Client: The target is holo-[acyl-carrier-protein] synthase from Bacillota: MRIACGADIVENKRISDAVSRSDRFLEKNFTPGEIKYCRSKKTLMNQSLAARFAAKEAVSKALGTGFCATVQPIHIEVINDEKGKPHILLNEQLKARFPDIMDISVSLSHCKEYSVAYAVITFKEEQDGSHILSYG

The starting binder is this nanobody, numbered sequentially along its chain: QVQLAETGGGLVQPGGARTLSCAASESIENIVSQGWYRQAPGKPRELVAEIPNNGRKIYGDSLKGRFTISRDNAANTVNLQMNNLAPEDTALYYCNAPIRRDPEWMLYWGQGTQVTVSS

In silico complex, binder last:
């Protein structure tokens, strides 16, 4: 078993500014379900969006790619269960790219000005050279 | 303003090898990953390889270990070594770099360099 992690911090105001400039920011970076969930938070909408954006970036870092052409914020969905706990869903293409993922765990936190996320991904051990893995 | 410049394209015989190089105008600190993508006529753009600054390399599924990506931090270039080239590798090869533009990430693309593998 191999473990990787990623973390990110986002200034809430930068998210609110981006939302105010263009509706395209939301649709580019968030799924319809994420937008619906964050809008249900009313005055806390932008804080909820910022926490989600931080989570997406944290996951991309834990994958080892960061954001890139094939790993974009909209490909990484944050969903909340009935108790409000966040979970990560990757789109089908990302799941196919990283078939060795065992589990993804995220934790989100925020204050008035900032949102932070960290992600931990556990991977299966590579049996042979079926995937080219290179660190550093 | 980031500029990406690809070099190394051209005509290659089947079974041949070629190295593509990508130079970036911005320092490596603002570029957290770089990659090579390719597009053949009438097909979608596909991943060839990516190399993050602090993580594992990623290769496209169809390359079967024939391609190797590497970084030269002193030259601020990312190189793609391509071996055992076949006609199916004929494509326009693009260098790509995601750059932080808080809160967003912006994807910058080079103009591309053509690799043509003759039959």
């Amino acid at each position: 078993m191999r473990i990787a992690c990623g973390a990110d911090i986002v200034e809430n105001k930068r998210i609110s500014d981006a939302v105010s400039r263009s509706d395209r920011f939301l649709e580019k970076n968030f799924t319809p379900g994420e937008i619906k969930y964050c809008r249900s938070k009313k005055t806390l909408m932008n804080q909820s969006l910022a926490a989600r954006f931080a989570a997406k970036e944290a996951v991309s870092k834990a994958l080892g790619t960061g954001f890139c052409a094939t790993v974009q914020p909209i490909h990484i969905e944050v969903i909340n269960d009935e108790k409000g706990k966040p979970h990560i869903l990757l789109n089908e293409q990302l799941k196919a790219r990283f078939p060795d993922i065992m589990d993804i765990s995220v934790s989100l936190s925020h204050c008035k000005e900032y949102s932070v996320a960290y992600a931990v991904i556990t991977f299966k051990e590579e049996q042979d050279g079926s995937h080219i893995l290179s660190y550093g | 303003q980031v500029q990406l410049a690809e070099t190394g394209g051209g005509l290659v015989q089947p079974g041949g090898a070629r190295t593509l190089s990508c130079a970036a105008s911005e320092s490596i600190e603002n570029i957290v990953s770089q990659g090579w993508y390719r597009q053949a006529p009438g097909k979608p753009r596909e991943l060839v390889a990516e190399i993050p600054n602090n993580g594992r390399k990623i290769y496209g599924d169809s390359l079967k270990g024939r391609f190797t990506i590497s970084r030269d931090n002193a030259a601020n270039t990312v190189n793609l070594q391509m071996n055992n080239l076949a006609p199916e590798d004929t494509a326009l090869y693009y260098c790509n770099a995601p750059i932080r533009r808080d809160p967003e990430w912006m994807l910058y693309w080079g103009q591309g360099t053509q690799v043509t593998v003759s039959s």

Consultant: Every structure and binding effect we discuss is computed, not measured.

Client: The first mutant has glutamine in place of Pro103 and tyrosine in place of Glu104, both in CDR3. What happens?

Consultant: Pro103 rests against the target's Arg14, Ile15, Ala18 and Phe25, while Glu104 touches Phe25 and forms a salt bridge with target Lys28. The mutant is inferior by the score, so the starting design remains the template, the best so far and the base for each mutant. No reliable pose emerges. A polar group on a largely hydrophobic patch could be responsible, as could the lost charge pair.

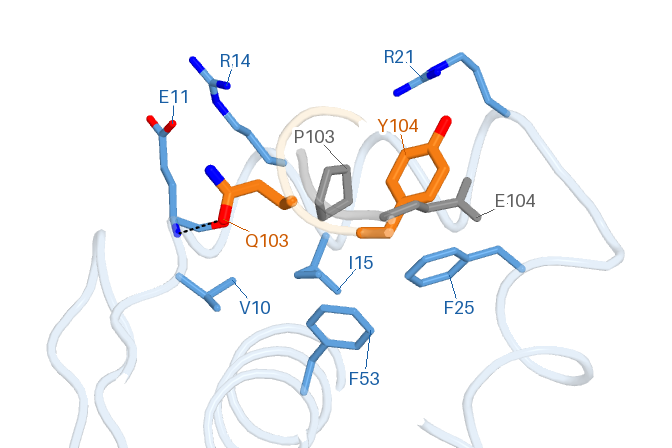
Glutamine in place of Pro103 and tyrosine in place of Glu104, with old side chains gray, new ones orange, and target residues including Arg14, Ile15 and Phe25 blue. Only one of the repeated predictions is pictured each time, with dashes for its possible hydrogen bonds; only those that persist from model to model count as bonds in the text.

Client: What about histidine in place of Lys57, in CDR2?

Consultant: Lys57 lies against target Ser134, and their backbones share a hydrogen bond. By the score, the mutant is level with the template, which stays. His57 bonds to the backbone of target Gly136 instead. A main-chain link probably depends little on the side chain.

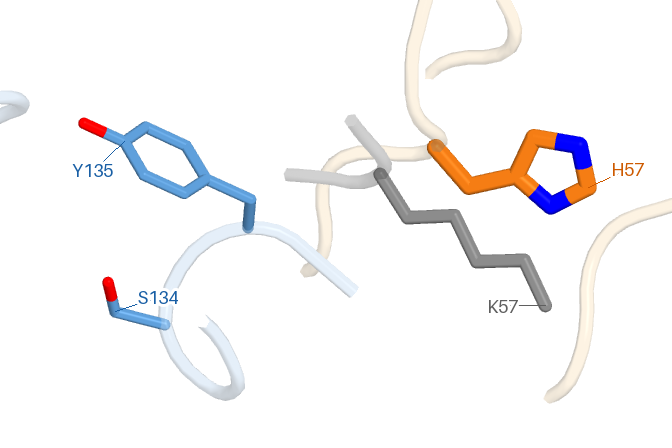
Histidine in place of Lys57, beside target Ser134 and Tyr135.

Client: And arginine in place of Gly55, with phenylalanine in place of Tyr59?

Consultant: Both are in CDR2. Gly55 only grazes the target's Gly64 and C-terminal tail; Tyr59 touches target Ile132 and hydrogen-bonds through its backbone to target Arg97. The score is about the same, and neither replacement is kept. Arg55 leans on Gly64, and Phe59 retains the backbone bond, which needs no hydroxyl, but leaves Ile132.

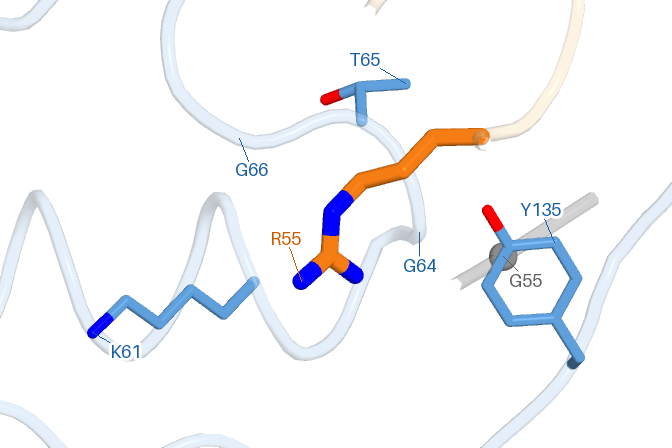
Arginine in place of Gly55, near target Lys61, Gly64 and Tyr135.

Client: Suppose we have histidine in place of Tyr59 and threonine in place of Leu107.

Consultant: Tyr59 meets the target's Arg97 and Ile132, and Leu107, in CDR3, covers its Ala69. This mutant roughly ties with the template and is set aside. His59 only brushes target Ser134, and Thr107 has no lasting partner, suggesting that the original contacts contribute little here.

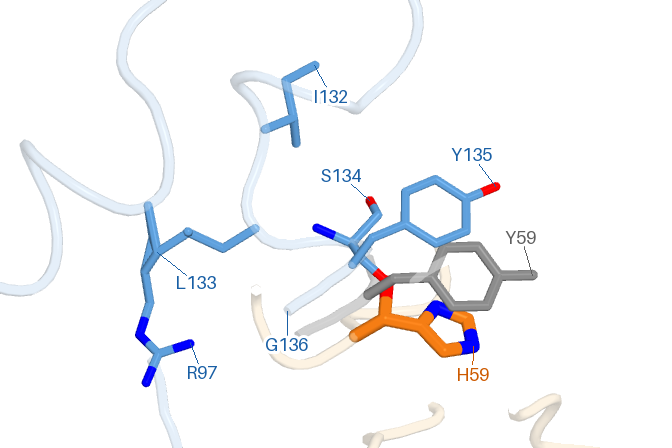
Histidine in place of Tyr59, with target Arg97, Ile132 and Ser134.

Client: How does arginine in place of Ser33 fare, together with aspartate in place of Tyr59?

Consultant: Ser33, in CDR1, has no consistent contact, while Tyr59 again has target Arg97 and Ile132. By the score the pair is inferior, and it is dropped. The complex cannot be modelled with confidence. Arginine may be too bulky, or aspartate's charge poorly placed, but their effects cannot be separated.

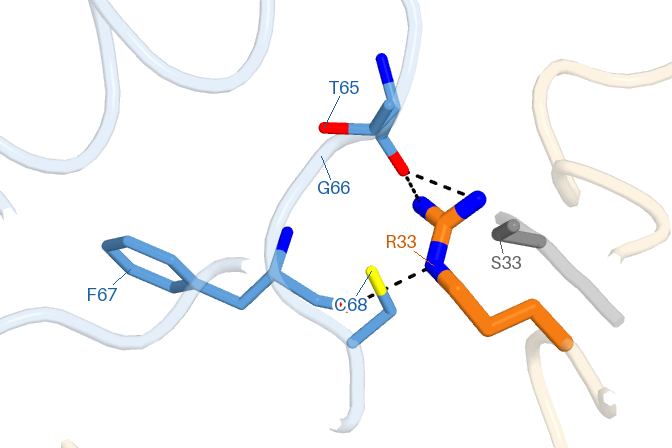
Arginine in place of Ser33, by the target loop from Thr65 to Cys68.

Client: What does glutamate in place of Arg56 do?

Consultant: This CDR2 arginine lies on target Tyr135, close to the like charge of target Arg2. Reversing the charge proves inferior by the score, so Arg56 stays. There is no trustworthy pose to interpret, but any relief from repulsion apparently fails to make up for losing the arginine.

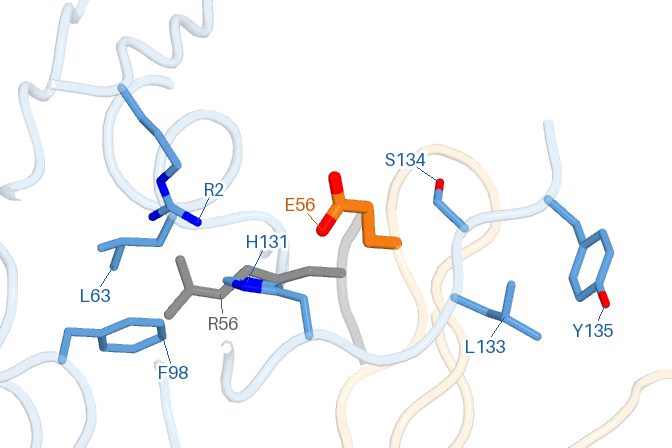
Glutamate in place of Arg56, with target Arg2, Leu133 and Tyr135.

Client: And histidine in place of Arg100, in CDR3?

Consultant: Arg100 forms a salt bridge with target Glu57. The score hardly moves, and the template is unchanged. His100 settles against target Phe67, and binder Pro103 reaches target Phe53, so new packing may offset the missing bridge.

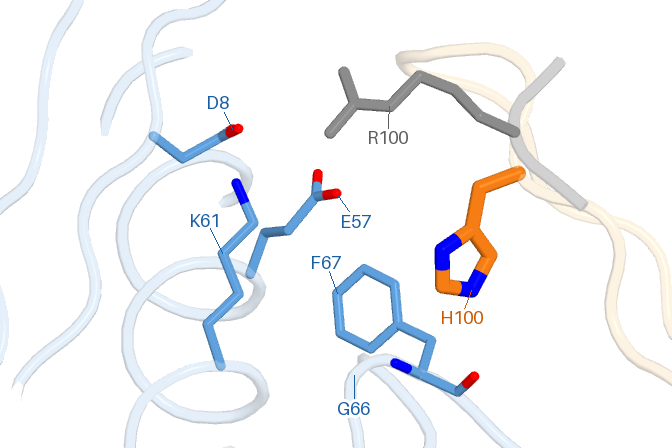
Histidine in place of Arg100, near target Glu57 and Phe67.

Client: What follows from aspartate in place of Ile58?

Consultant: Ile58, in CDR2, sits against target Thr65. The mutant is comparable by the score and is not adopted. Asp58 and binder Glu50 both form salt bridges with target Arg97. Such pairs may only repay the cost of pulling charges away from water.

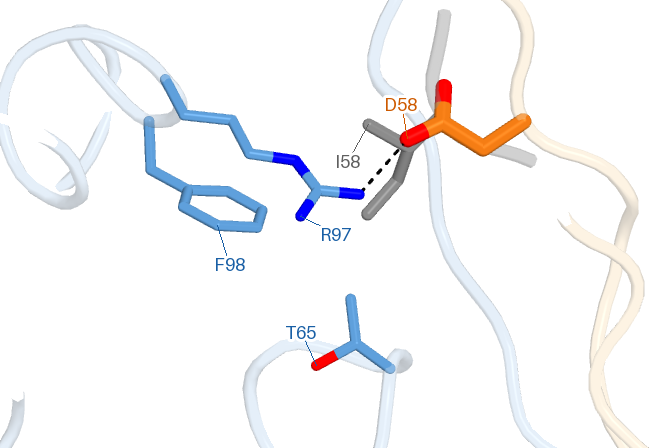
Aspartate in place of Ile58, beside target Thr65 and Arg97.

Client: How about phenylalanine in place of Pro98?

Consultant: Pro98, in CDR3, touches target Cys68. This mutant is far superior by the score and becomes the template. The binder's new Phe98 lies against both Phe67 and Cys68 of the target, and the pose shifts: binder Ser33 reaches Cys68, Glu50 meets target Ala69, and framework Tyr37 hydrogen-bonds to target Thr70. Binder Trp105 leaves Phe67, and Glu104 loses its bridge to target Lys28. The aromatic ring probably covers this hydrophobic loop more fully than proline can.

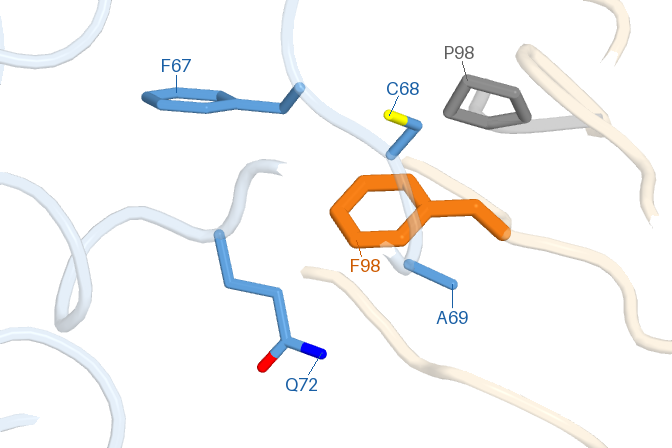
Phenylalanine in place of Pro98, with target Phe67, Cys68, Ala69 and Gln72.

Client: On that template, what about tyrosine in place of Ile58 and glutamine in place of Leu107?

Consultant: Ile58 contacts target Thr65, and Leu107 target Ala69. The result is inferior by the score, so both stay. Tyr58 lies against target Arg97 instead, Gln107 scarcely reaches Ala69, and binder Tyr37 loses its hold on the target's Ala69 and Thr70. A looser fit around that loop may be the cause, though neither replacement can be singled out.

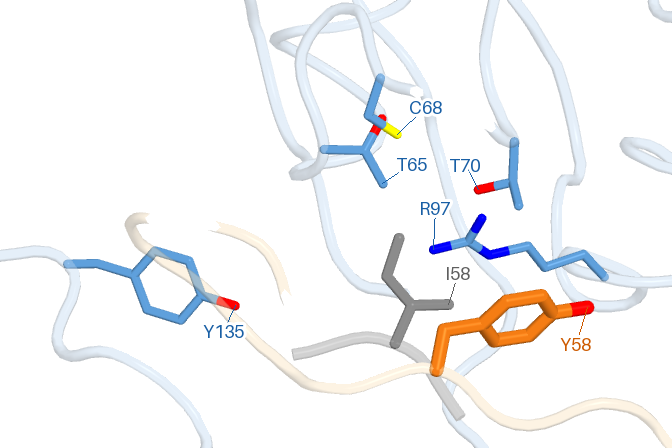
Tyrosine in place of Ile58, near target Thr65, Thr70 and Arg97.

Client: Now take serine in place of Phe98 and lysine in place of Trp105.

Consultant: Binder Phe98 covers target Phe67 and Cys68. In this pose Trp105, also in CDR3, nestles against the target's Lys28, Gln72 and Pro73, with a hydrogen bond to its Asn29 and a backbone one to Lys28. By the score the mutant is far inferior, and it is discarded. It has no dependable pose, plausibly because two large aromatic surfaces disappear together.

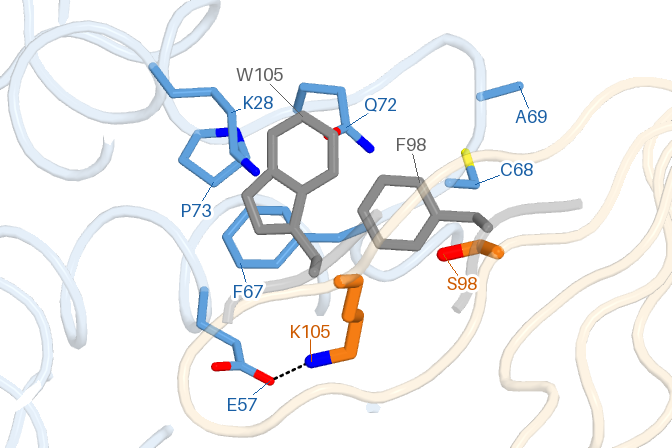
Serine in place of Phe98 and lysine in place of Trp105, with target Lys28, Phe67, Cys68 and Pro73.

Client: What happens with valine in place of Arg56?

Consultant: Arg56 now only skims target Gly64 and Gly136. The mutant comes out far inferior by the score, and the template holds. Val56 touches target Leu133, and neighbouring CDR2 residues gain contacts, but binder Tyr37 loses target Ala69 and Thr70, and Arg100 leaves target Phe67. These mixed changes do not readily explain so large a drop.

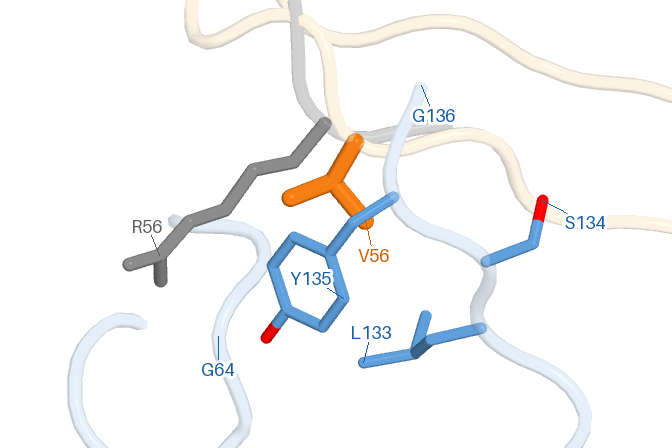
Valine in place of Arg56, near target Gly64, Leu133 and Gly136.

Client: And serine in place of Trp105, by itself?

Consultant: The tryptophan spans the target's Lys28, Asn29, Gln72 and Pro73. Without it the design is far inferior by the score, so Trp105 stays. Ser105 keeps only the backbone bond to Lys28, and binder Arg100 loses target Glu57 and Phe67. Binder Glu104 picks up Lys28 and Asn29, but these polar links seem a poor substitute for the broad indole ring.

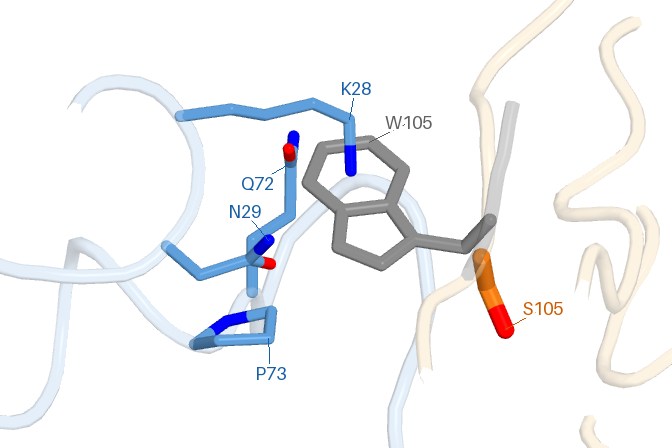
Serine in place of Trp105, with target Lys28, Asn29, Gln72 and Pro73.

Client: What of aspartate in place of Glu50, with tyrosine in place of Leu107?

Consultant: Glu50, in CDR2, lies along target Cys68 and Ala69, hydrogen-bonding to the backbone of Ala69 and Thr70 and to the Thr70 side chain. Leu107 also touches Ala69. The score marks this mutant as far inferior, and it is not kept. Its pose is uncertain. Aspartate may be too short for those bonds, or tyrosine may crowd the loop.

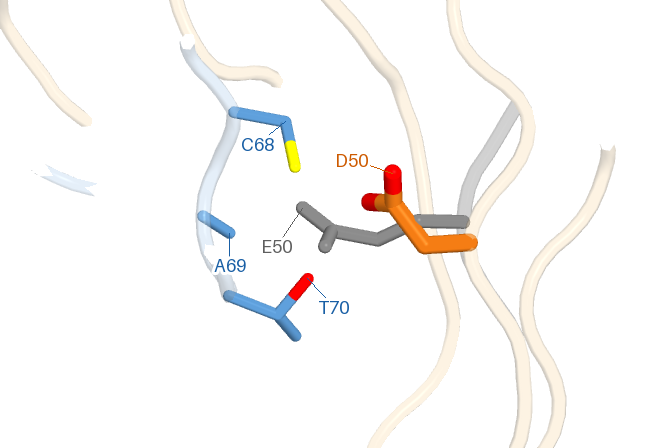
Aspartate in place of Glu50, beside target Cys68, Ala69 and Thr70.

Client: How does valine in place of Arg56 fare with isoleucine in place of Pro103?

Consultant: Arg56 skims target Gly64 and Gly136, and Pro103 sits against the target's Arg14, Ile15, Phe25 and Phe53. The mutant is superior by the score, and both replacements enter the template. Val56 again touches target Leu133, while Ile103 keeps proline's partners. Since valine alone does badly, the gain points to isoleucine, at least alongside Val56. It may fill the hydrophobic patch better or free the backbone; the contacts do not settle which.

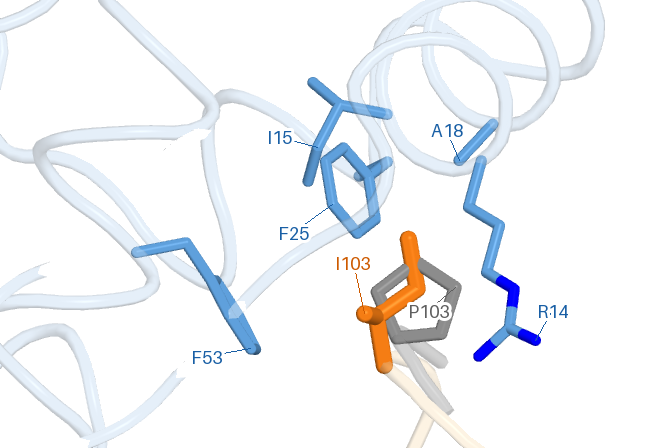
Isoleucine in place of Pro103, among target Arg14, Ile15, Phe25 and Phe53.

Client: And tyrosine in place of Val32, with tryptophan in place of Tyr59?

Consultant: Val32, in CDR1, grazes target Phe67, and Tyr59 now pairs backbone to backbone with target Ile132. The mutant is on a par with the template by the score, so it is not adopted. Tyr32 finds no stable partner. Trp59 keeps the backbone bond, rests on Ile132 and hydrogen-bonds to target Ser134, but extra contact with a possibly flexible tail seems worth little.

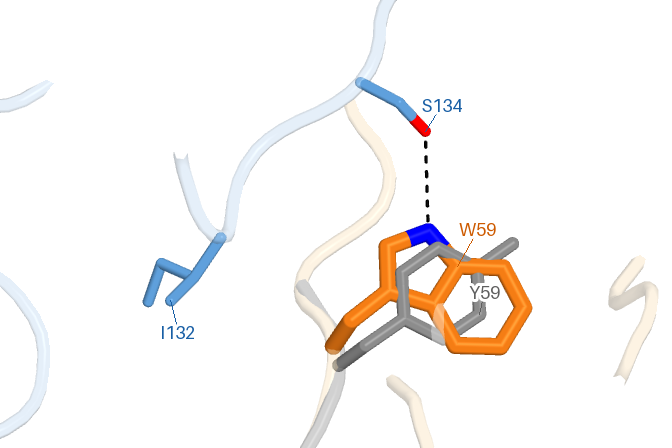
Tryptophan in place of Tyr59, beside target Ile132 and Ser134.

Client: Which design is best overall?

Consultant: The one with phenylalanine in place of Pro98, valine in place of Arg56 and isoleucine in place of Pro103. It is far superior to the start by the score, and its interface is predicted with confidence.

Its sequence is: QVQLAETGGGLVQPGGARTLSCAASESIENIVSQGWYRQAPGKPRELVAEIPNNGVKIYGDSLKGRFTISRDNAANTVNLQMNNLAPEDTALYYCNAFIRRDIEWMLYWGQGTQVTVSS

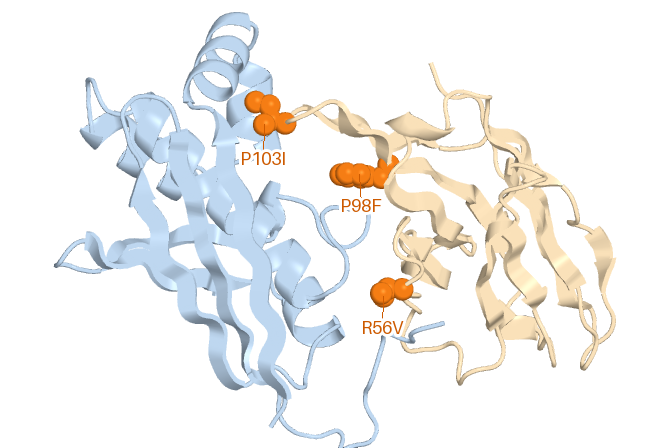
The whole final complex, with the target pale blue, the binder pale orange and side chains that differ from the start as orange spheres.

Client: So what does this target want from a binder?

Consultant: The predictions favor substantial hydrophobic side chains in CDR3: an aromatic ring at 98 against target Phe67 and Cys68, isoleucine at 103 against target Ile15, Phe25 and Phe53, and tryptophan at 105 between target Lys28 and Pro73. They also favor keeping binder Glu50 to hydrogen-bond with target Ala69 and Thr70, though that rests on contacts and a double mutant.

Binder positions 57 and 59 hold the target's tail through their backbones and tolerate several replacements, while extra salt bridges to target Arg97 bring no predicted gain in binding. Avoid shrinking Trp105, and be wary of polar residues at 98 and 103, which appear only in double mutants that fare poorly. Treat position 56 with care: both lone replacements of its arginine weaken predicted binding, and valine is favored only together with Ile103.